Client: How does a small helical binder grip a surface that mixes greasy side chains with charged and polar ones? That is the problem posed by this site on DNA-directed RNA polymerase subunit delta from Virgibacillus.

The target sequence is: MSLADYSKEQLQDMSMIEIANLILIDEKKAMDFRDIFEKVAEIKGYSENQKIEYMAQFYTDLNVNGHFMTLGSNMWGLKRWYPVEQIDEDITVTPKKKRRKRRKRLLKISMKLKKI

The starting minibinder is: MSEAEIVEKLFEKLKEYAKNLPKKTAKRIISRFVKLILDQLEDPDEETQRIIRRFRRYIRELQ

In silico complex, binder last:
């Protein structure tokens, strides 16, 4: 299932959350909320005033919809990408933080912590 | 629209959409949104800072 499977008119009739689902499926990885919303707005043809009007609704819907989750730092992905075991490890920043780069985990970063 | 007017409109719309949610859920969402907006604002002007403080107080009192 992909954005390319739908006409522009079909996409414009979809909800913002339905479009976000397709955007993430095509991207295949988590995206920053702002990048997701900009793509939704582009597909919907929103003016700048409409973006201000609908951003809060989209953010609220993204948070309450059970199919999406945040990985911190304004990054959002599909919940099904992150099994519980993986979620515990990826989200627990015990340590670190953008910790996905744990390979060089301790070595260079004595103080960089603070992200997010 | 000024930076402050945009920020205020975004927060007021968020309060409106979160109003029908349980208060704990609304508090979480509004707090996350305030952080999202702060991350976009590099150096908010004084009026914008007052708006942000007002919404942080609203979040604190939402219990």
């Amino acid at each position: 299932m992909s954005l390319a499977d739908y006409s522009k008119e079909q996409l414009q009739d979809m909800s913002m959350i339905e479009i976000a689902n397709l955007i993430l499926i095509d991207e295949k990885k988590a995206m920053d909320f702002r990048d997701i919303f900009e793509k939704v707005a582009e597909i919907k043809g929103y003016s700048e005033n409409q973006k201000i009007e609908y951003m809060a609704q989209f953010y609220t819907d993204l948070n309450v919809n059970g199919h999406f989750m945040t990985l911190g730092s304004n990054m959002w992905g599909l919940k099904r990408w992150y099994p519980v075991e993986q979620i515990d490890e990826d989200i627990t920043v015990t340590p670190k933080k953008k910790r996905r780069k744990r390979r060089k985990r301790l070595l260079k970063i004595s103080m960089k912590l603070k992200k997010i | 629209m000024s930076e402050a007017e945009i920020v205020e409109k975004l927060f007021e719309k968020l309060k409106e959409y979160a109003k029908n949610l349980p208060k704990k859920t609304a508090k979480r969402i509004i707090s996350r949104f305030v952080k999202l907006i702060l991350d976009q604002l590099e150096d908010p002007d004084e009026e914008t800072q007052r708006i942000i403080r007002r919404f942080r107080r609203y979040i604190r009192e939402l219990q």

Consultant: It must cover hydrophobic groups without stranding polar ones. The binder's first helix lies along the target's Ile52 to Thr60, while its second meets the target's Phe33, Arg34, Tyr59 and Asn63. All structures and binding effects here are computed, not measured.

Client: Call the best design so far the reference, and make each candidate from it. Does swapping the binder's tyrosine 17 to glutamate tighten its hold?

Consultant: The prediction says yes, so this becomes the reference. In the first helix, Glu17 still lies against the target's Ala56, Gln57 and Thr60, but loses tyrosine's hydrogen bond to Gln57. Ring and bond both seem dispensable, though the contacts don't explain the gain.

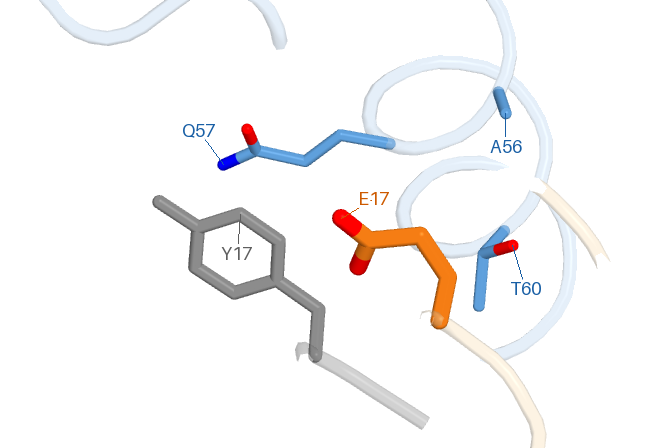
Tyrosine 17 to glutamate beside Ala56, Gln57 and Thr60, with the old side chain gray, the new orange and target residues blue. In every panel, a dashed line is a polar contact in that particular model; the text goes by what most predictions agree on, which may be fewer bonds.

Client: How would arginine 28 to methionine with isoleucine 30 to asparagine fare?

Consultant: Better, as modelled, and both carry forward. Neither second-helix position had a steady target contact, and now only Met28 grazes the target's Asn63. The binder shifts its seating, but the cause of the gain is unclear.

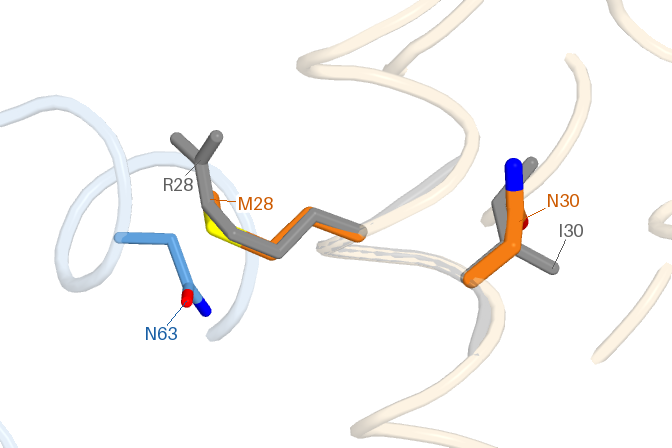
Arginine 28 to methionine and isoleucine 30 to asparagine, with the target's Asn63.

Client: Do leucine 14 to tyrosine and arginine 32 to isoleucine improve or worsen binding?

Consultant: They worsen predicted binding greatly, leaving no reliable placement for the binder. Leu14 rested on the target's Ala56, while Arg32 lay against its Tyr59 and hydrogen-bonded to its Asn63. Tyrosine may be too bulky, and isoleucine cannot make that bond; either could be responsible.

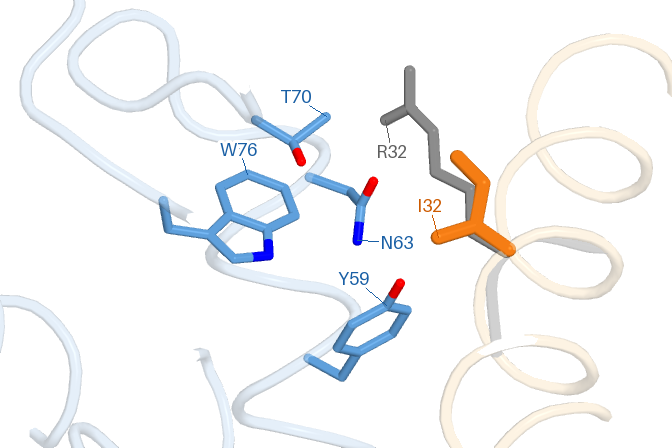
Arginine 32 to isoleucine, overlaid on the earlier pose, near the target's Tyr59 and Asn63.

Client: Is the grip tighter with leucine 10 to asparagine and arginine 32 to lysine?

Consultant: No, it is predicted to loosen sharply. Leu10 nestled against the target's Ile52 and Met55, which Asn10 only brushes. Lys32 keeps the target's Tyr59 but loses the bond to Asn63. A polar amide plausibly suits that greasy patch poorly, though the swaps aren't separated.

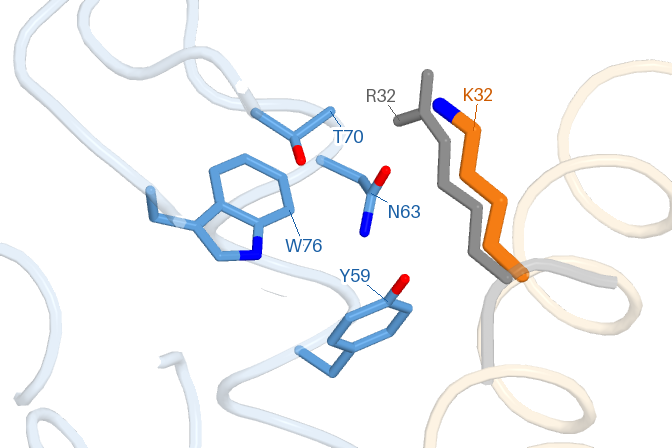
Arginine 32 to lysine near the target's Tyr59 and Asn63.

Client: Were the binder to carry phenylalanine 33 to leucine and glutamine 40 to glutamate, how would it compare?

Consultant: Far worse, by prediction. The binder's Phe33 spanned the target's Met55 and Tyr59; leucine reaches only Tyr59. Glu40 adds a salt bridge to the target's Arg34, but the binder moves, and its Leu10, Lys13 and Leu36 all lose contacts.

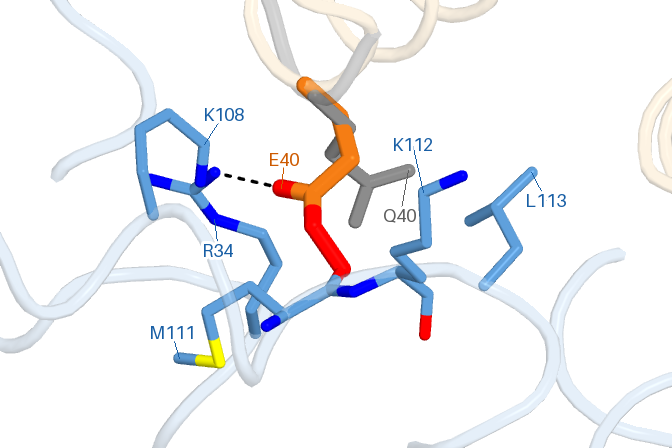
Glutamine 40 to glutamate near the target's Arg34, with the old binder overlaid on the new pose.

Client: Do glutamate 17 to methionine and leucine 36 to tyrosine help or hurt?

Consultant: Neither, computationally, so the reference stays. Met17 touches the same target residues as glutamate, suggesting charge is optional there. Tyr36 keeps leucine's contacts with the target's Phe33, Arg34 and Asn74, but loses Tyr59.

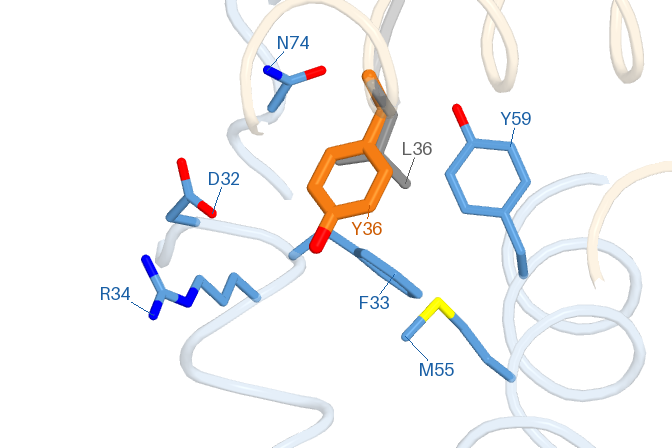
Leucine 36 to tyrosine among the target's Phe33, Arg34, Tyr59 and Asn74.

Client: Does leucine 41 to glycine hold the target more tightly?

Consultant: Seemingly not; the modelled grip stays similar. This loop position has no steady target contact with either residue, so there is probably little to lose.

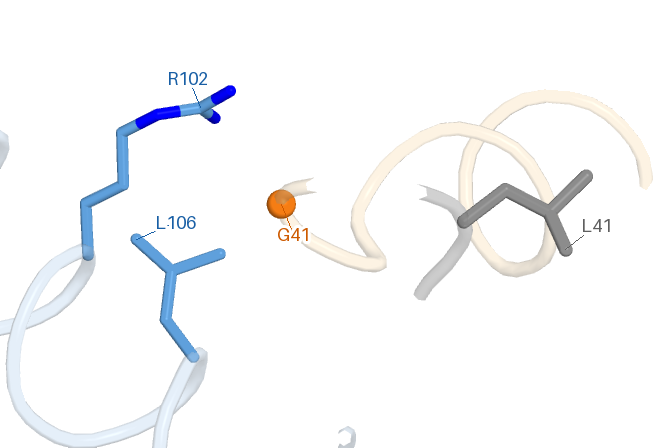
Leucine 41 to glycine with the target's Arg102 and Leu106, the old binder overlaid on the new pose.

Client: How would leucine 14 to tryptophan fare?

Consultant: It is expected to do far worse. Leucine touched the target's Ala56; tryptophan also reaches Tyr59 and Thr60, but the binder is displaced. As with tyrosine here, I infer that a large ring crowds the space between the helices.

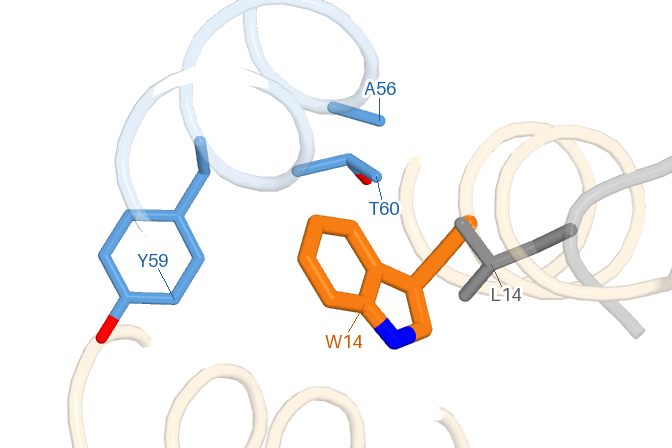
Leucine 14 to tryptophan beside the target's Ala56, Tyr59 and Thr60.

Client: Do phenylalanine 33 to leucine and glutamine 40 to methionine improve or worsen binding?

Consultant: They worsen it greatly in the prediction. Met40 lies against the target's Arg34 as glutamine did, but Leu33 again misses its Met55. The binder shifts, and its Leu14 leaves the target's Ala56. The lost ring is the shared suspect, although it never changes alone.

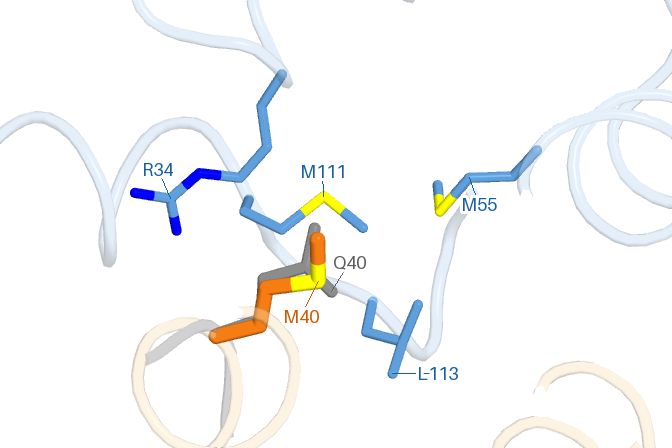
Glutamine 40 to methionine near the target's Arg34 and Met55, with the old binder overlaid on the new pose.

Client: Is the hold tighter with leucine 14 to isoleucine and glutamine 40 to serine?

Consultant: Yes, as computed, and this becomes the reference. Ile14 keeps the target's Ala56 and adds Tyr59. Ser40 hydrogen-bonds to the target's Arg34, which glutamine only leaned on, and the binder's Asp39 gains a backbone bond there too. Despite lost contacts at the binder's Leu21 and Ile29, compact side chains may fit better; the credit can't be divided.

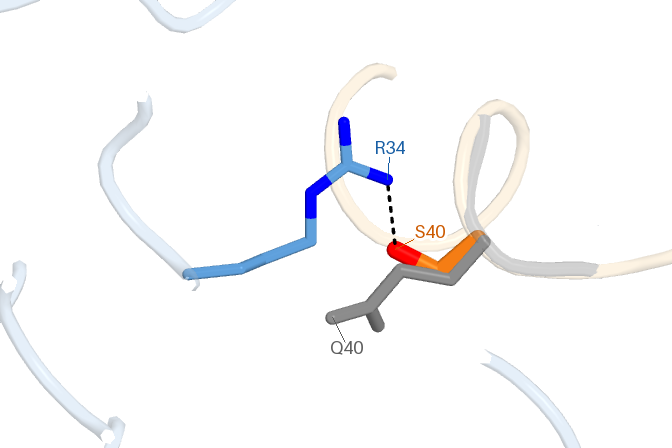
Glutamine 40 to serine beside the target's Arg34, with the old binder overlaid on the new pose.

Client: How would lysine 13 to glycine with glutamate 42 to proline compare?

Consultant: Likely on par, the prediction suggests. Gly13 gives up the salt bridge to the target's Glu53, which therefore seems expendable. Loop position 42 only skims the target's tail with either residue. The binder's Asp39 also loses its backbone bond.

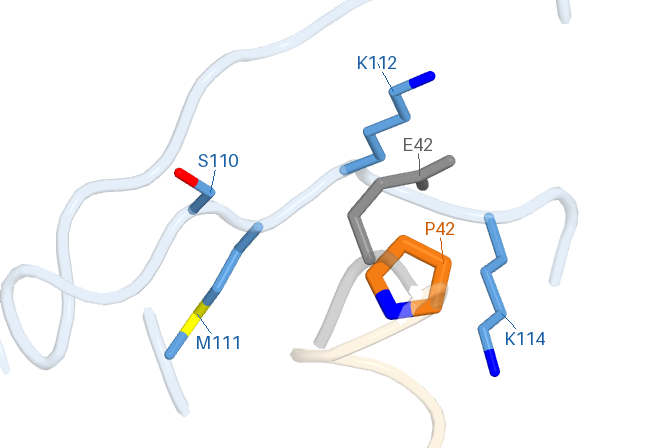
Glutamate 42 to proline near the target's Met111, Lys112 and Lys114, with the old binder overlaid on the new pose.

Client: Does leucine 21 to isoleucine help or hurt?

Consultant: It looks neutral in the model. Both barely reach the target's Thr60 and Val64 from a loop, so branching probably matters little.

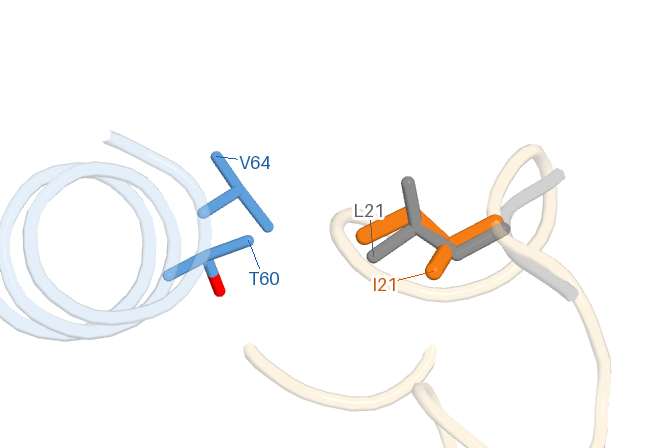
Leucine 21 to isoleucine near the target's Thr60 and Val64.

Client: Does isoleucine 14 to serine tighten the grip?

Consultant: No, the predicted grip stays similar. Serine loses the target's Tyr59 and only grazes Ala56, but the binder's Phe33 now reaches Ala56 and its Ile29 reaches Thr60. Neighbours can apparently cover for a small residue here.

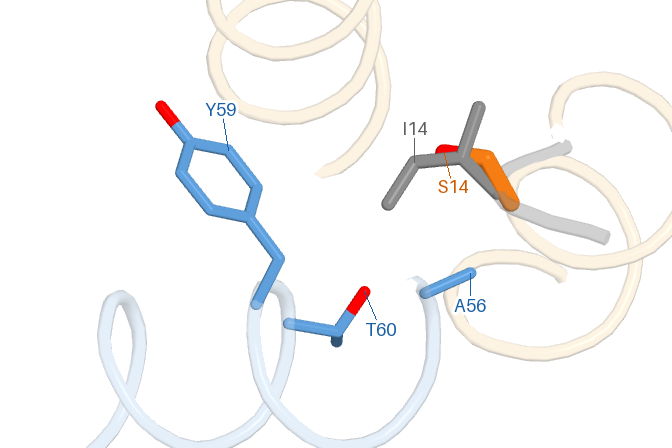
Isoleucine 14 to serine beside the target's Ala56, Tyr59 and Thr60.

Client: How would glutamate 3 to methionine with aspartate 39 to asparagine fare?

Consultant: About level, by prediction. Met3 forfeits a salt bridge to the target's Lys112 and just brushes Leu113. Asn39, like aspartate, hydrogen-bonds to the target's Arg34 and Asn74, so polarity may suffice without charge.

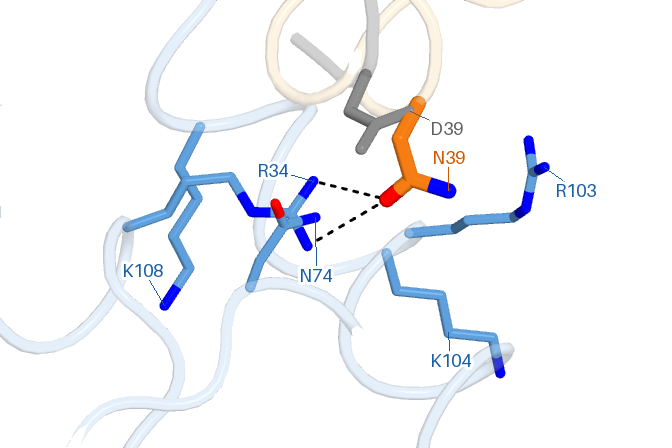
Aspartate 39 to asparagine near the target's Arg34 and Asn74.

Client: Do lysine 13 to asparagine and isoleucine 14 to valine improve or worsen binding?

Consultant: Neither, as modelled. Asn13 bonds to the backbone of the target's Ile52, while the binder's salt bridges from positions 9 and 13 to the target's Glu53 disappear. The shorter Val14 keeps the target's Ala56 but not Tyr59.

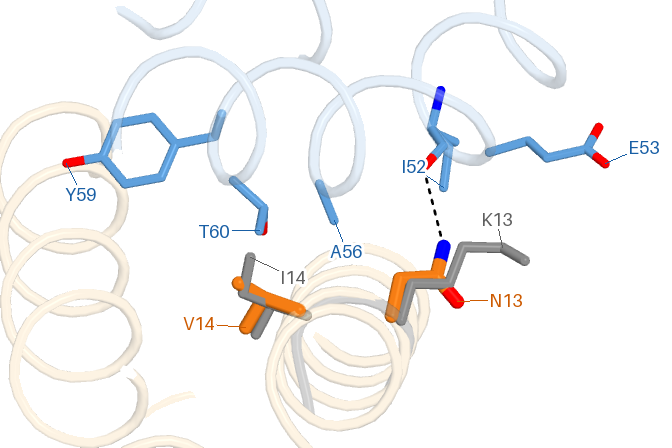
Lysine 13 to asparagine and isoleucine 14 to valine near the target's Ile52, Glu53, Ala56 and Tyr59.

Client: Does the binder hold tighter with lysine 13 to arginine and arginine 32 to lysine?

Consultant: Its computed hold is similar, though its position shifts. Arg13 keeps the bridge to the target's Glu53 and adds a bond to that residue's backbone. Lys32 retains both the target's Tyr59 and the Asn63 bond, which points toward Asn10 as the earlier problem.

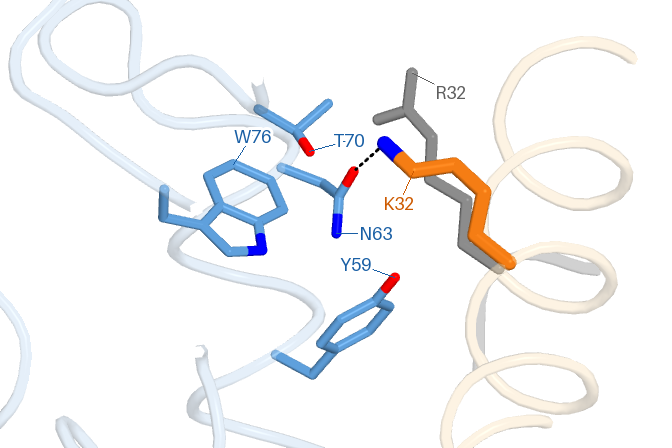
Arginine 32 to lysine beside the target's Tyr59 and Asn63.

Client: How would isoleucine 6 to leucine with arginine 32 to lysine compare?

Consultant: On par, in the prediction. Leu6 covers the target's Ile52 as isoleucine did, and Lys32 again preserves arginine's contacts. The binder's Lys9 loses its bridge and its Leu10 leaves the target's Met55, at no evident cost.

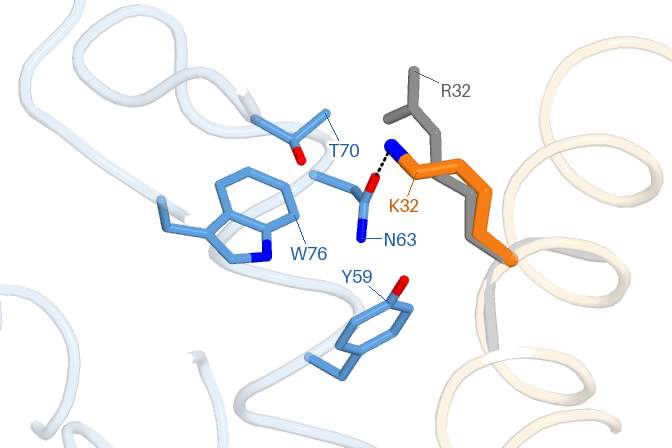
Arginine 32 to lysine with the target's Tyr59, Asn63, Thr70 and Trp76.

Client: Do leucine 38 to tyrosine and serine 40 to threonine help or hurt?

Consultant: The expected effect is neutral. Position 38 has no steady target contact either way. Thr40 keeps a hydroxyl and the bond to the target's Arg34, adding some packing against it.

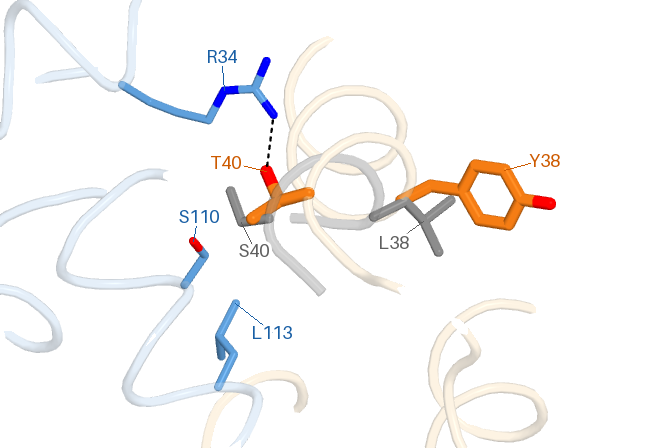
Serine 40 to threonine and leucine 38 to tyrosine, with the target's Arg34, Ser110 and Leu113.

Client: Which design comes out best?

Consultant: The one carrying Ile14, Glu17, Met28, Asn30 and Ser40. It is predicted to bind far better than the start, with a confidently modelled interface.

Its sequence is: MSEAEIVEKLFEKIKEEAKNLPKKTAKMINSRFVKLILDSLEDPDEETQRIIRRFRRYIRELQ

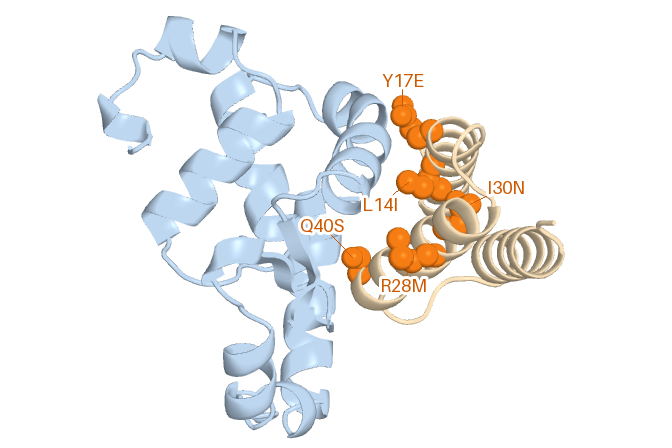
The final complex, with the target pale blue, the binder pale orange and side chains changed from the start as orange spheres.

Client: So what does this target want?

Consultant: The predictions favor a hydrophobic centre: aliphatic binder residues at 6 and 10 against the target's Ile52 and Met55, phenylalanine at 33 across its Met55 and Tyr59, and leucine or tyrosine at 36 by its Phe33. Binder position 14 should stay modest in size over the target's Ala56, with a flexible chain such as glutamate at 17.

Around that centre they favor hydrogen bonds: arginine or lysine at binder position 32 for the target's Asn63, aspartate or asparagine at 39 for its Arg34 and Asn74, and a small hydroxyl at 40 for Arg34. The outlying salt bridges look negotiable. Avoid large rings at 14 and, on the evidence of paired swaps only, a polar residue at 10, a smaller one at 33 or one that cannot hydrogen-bond at 32.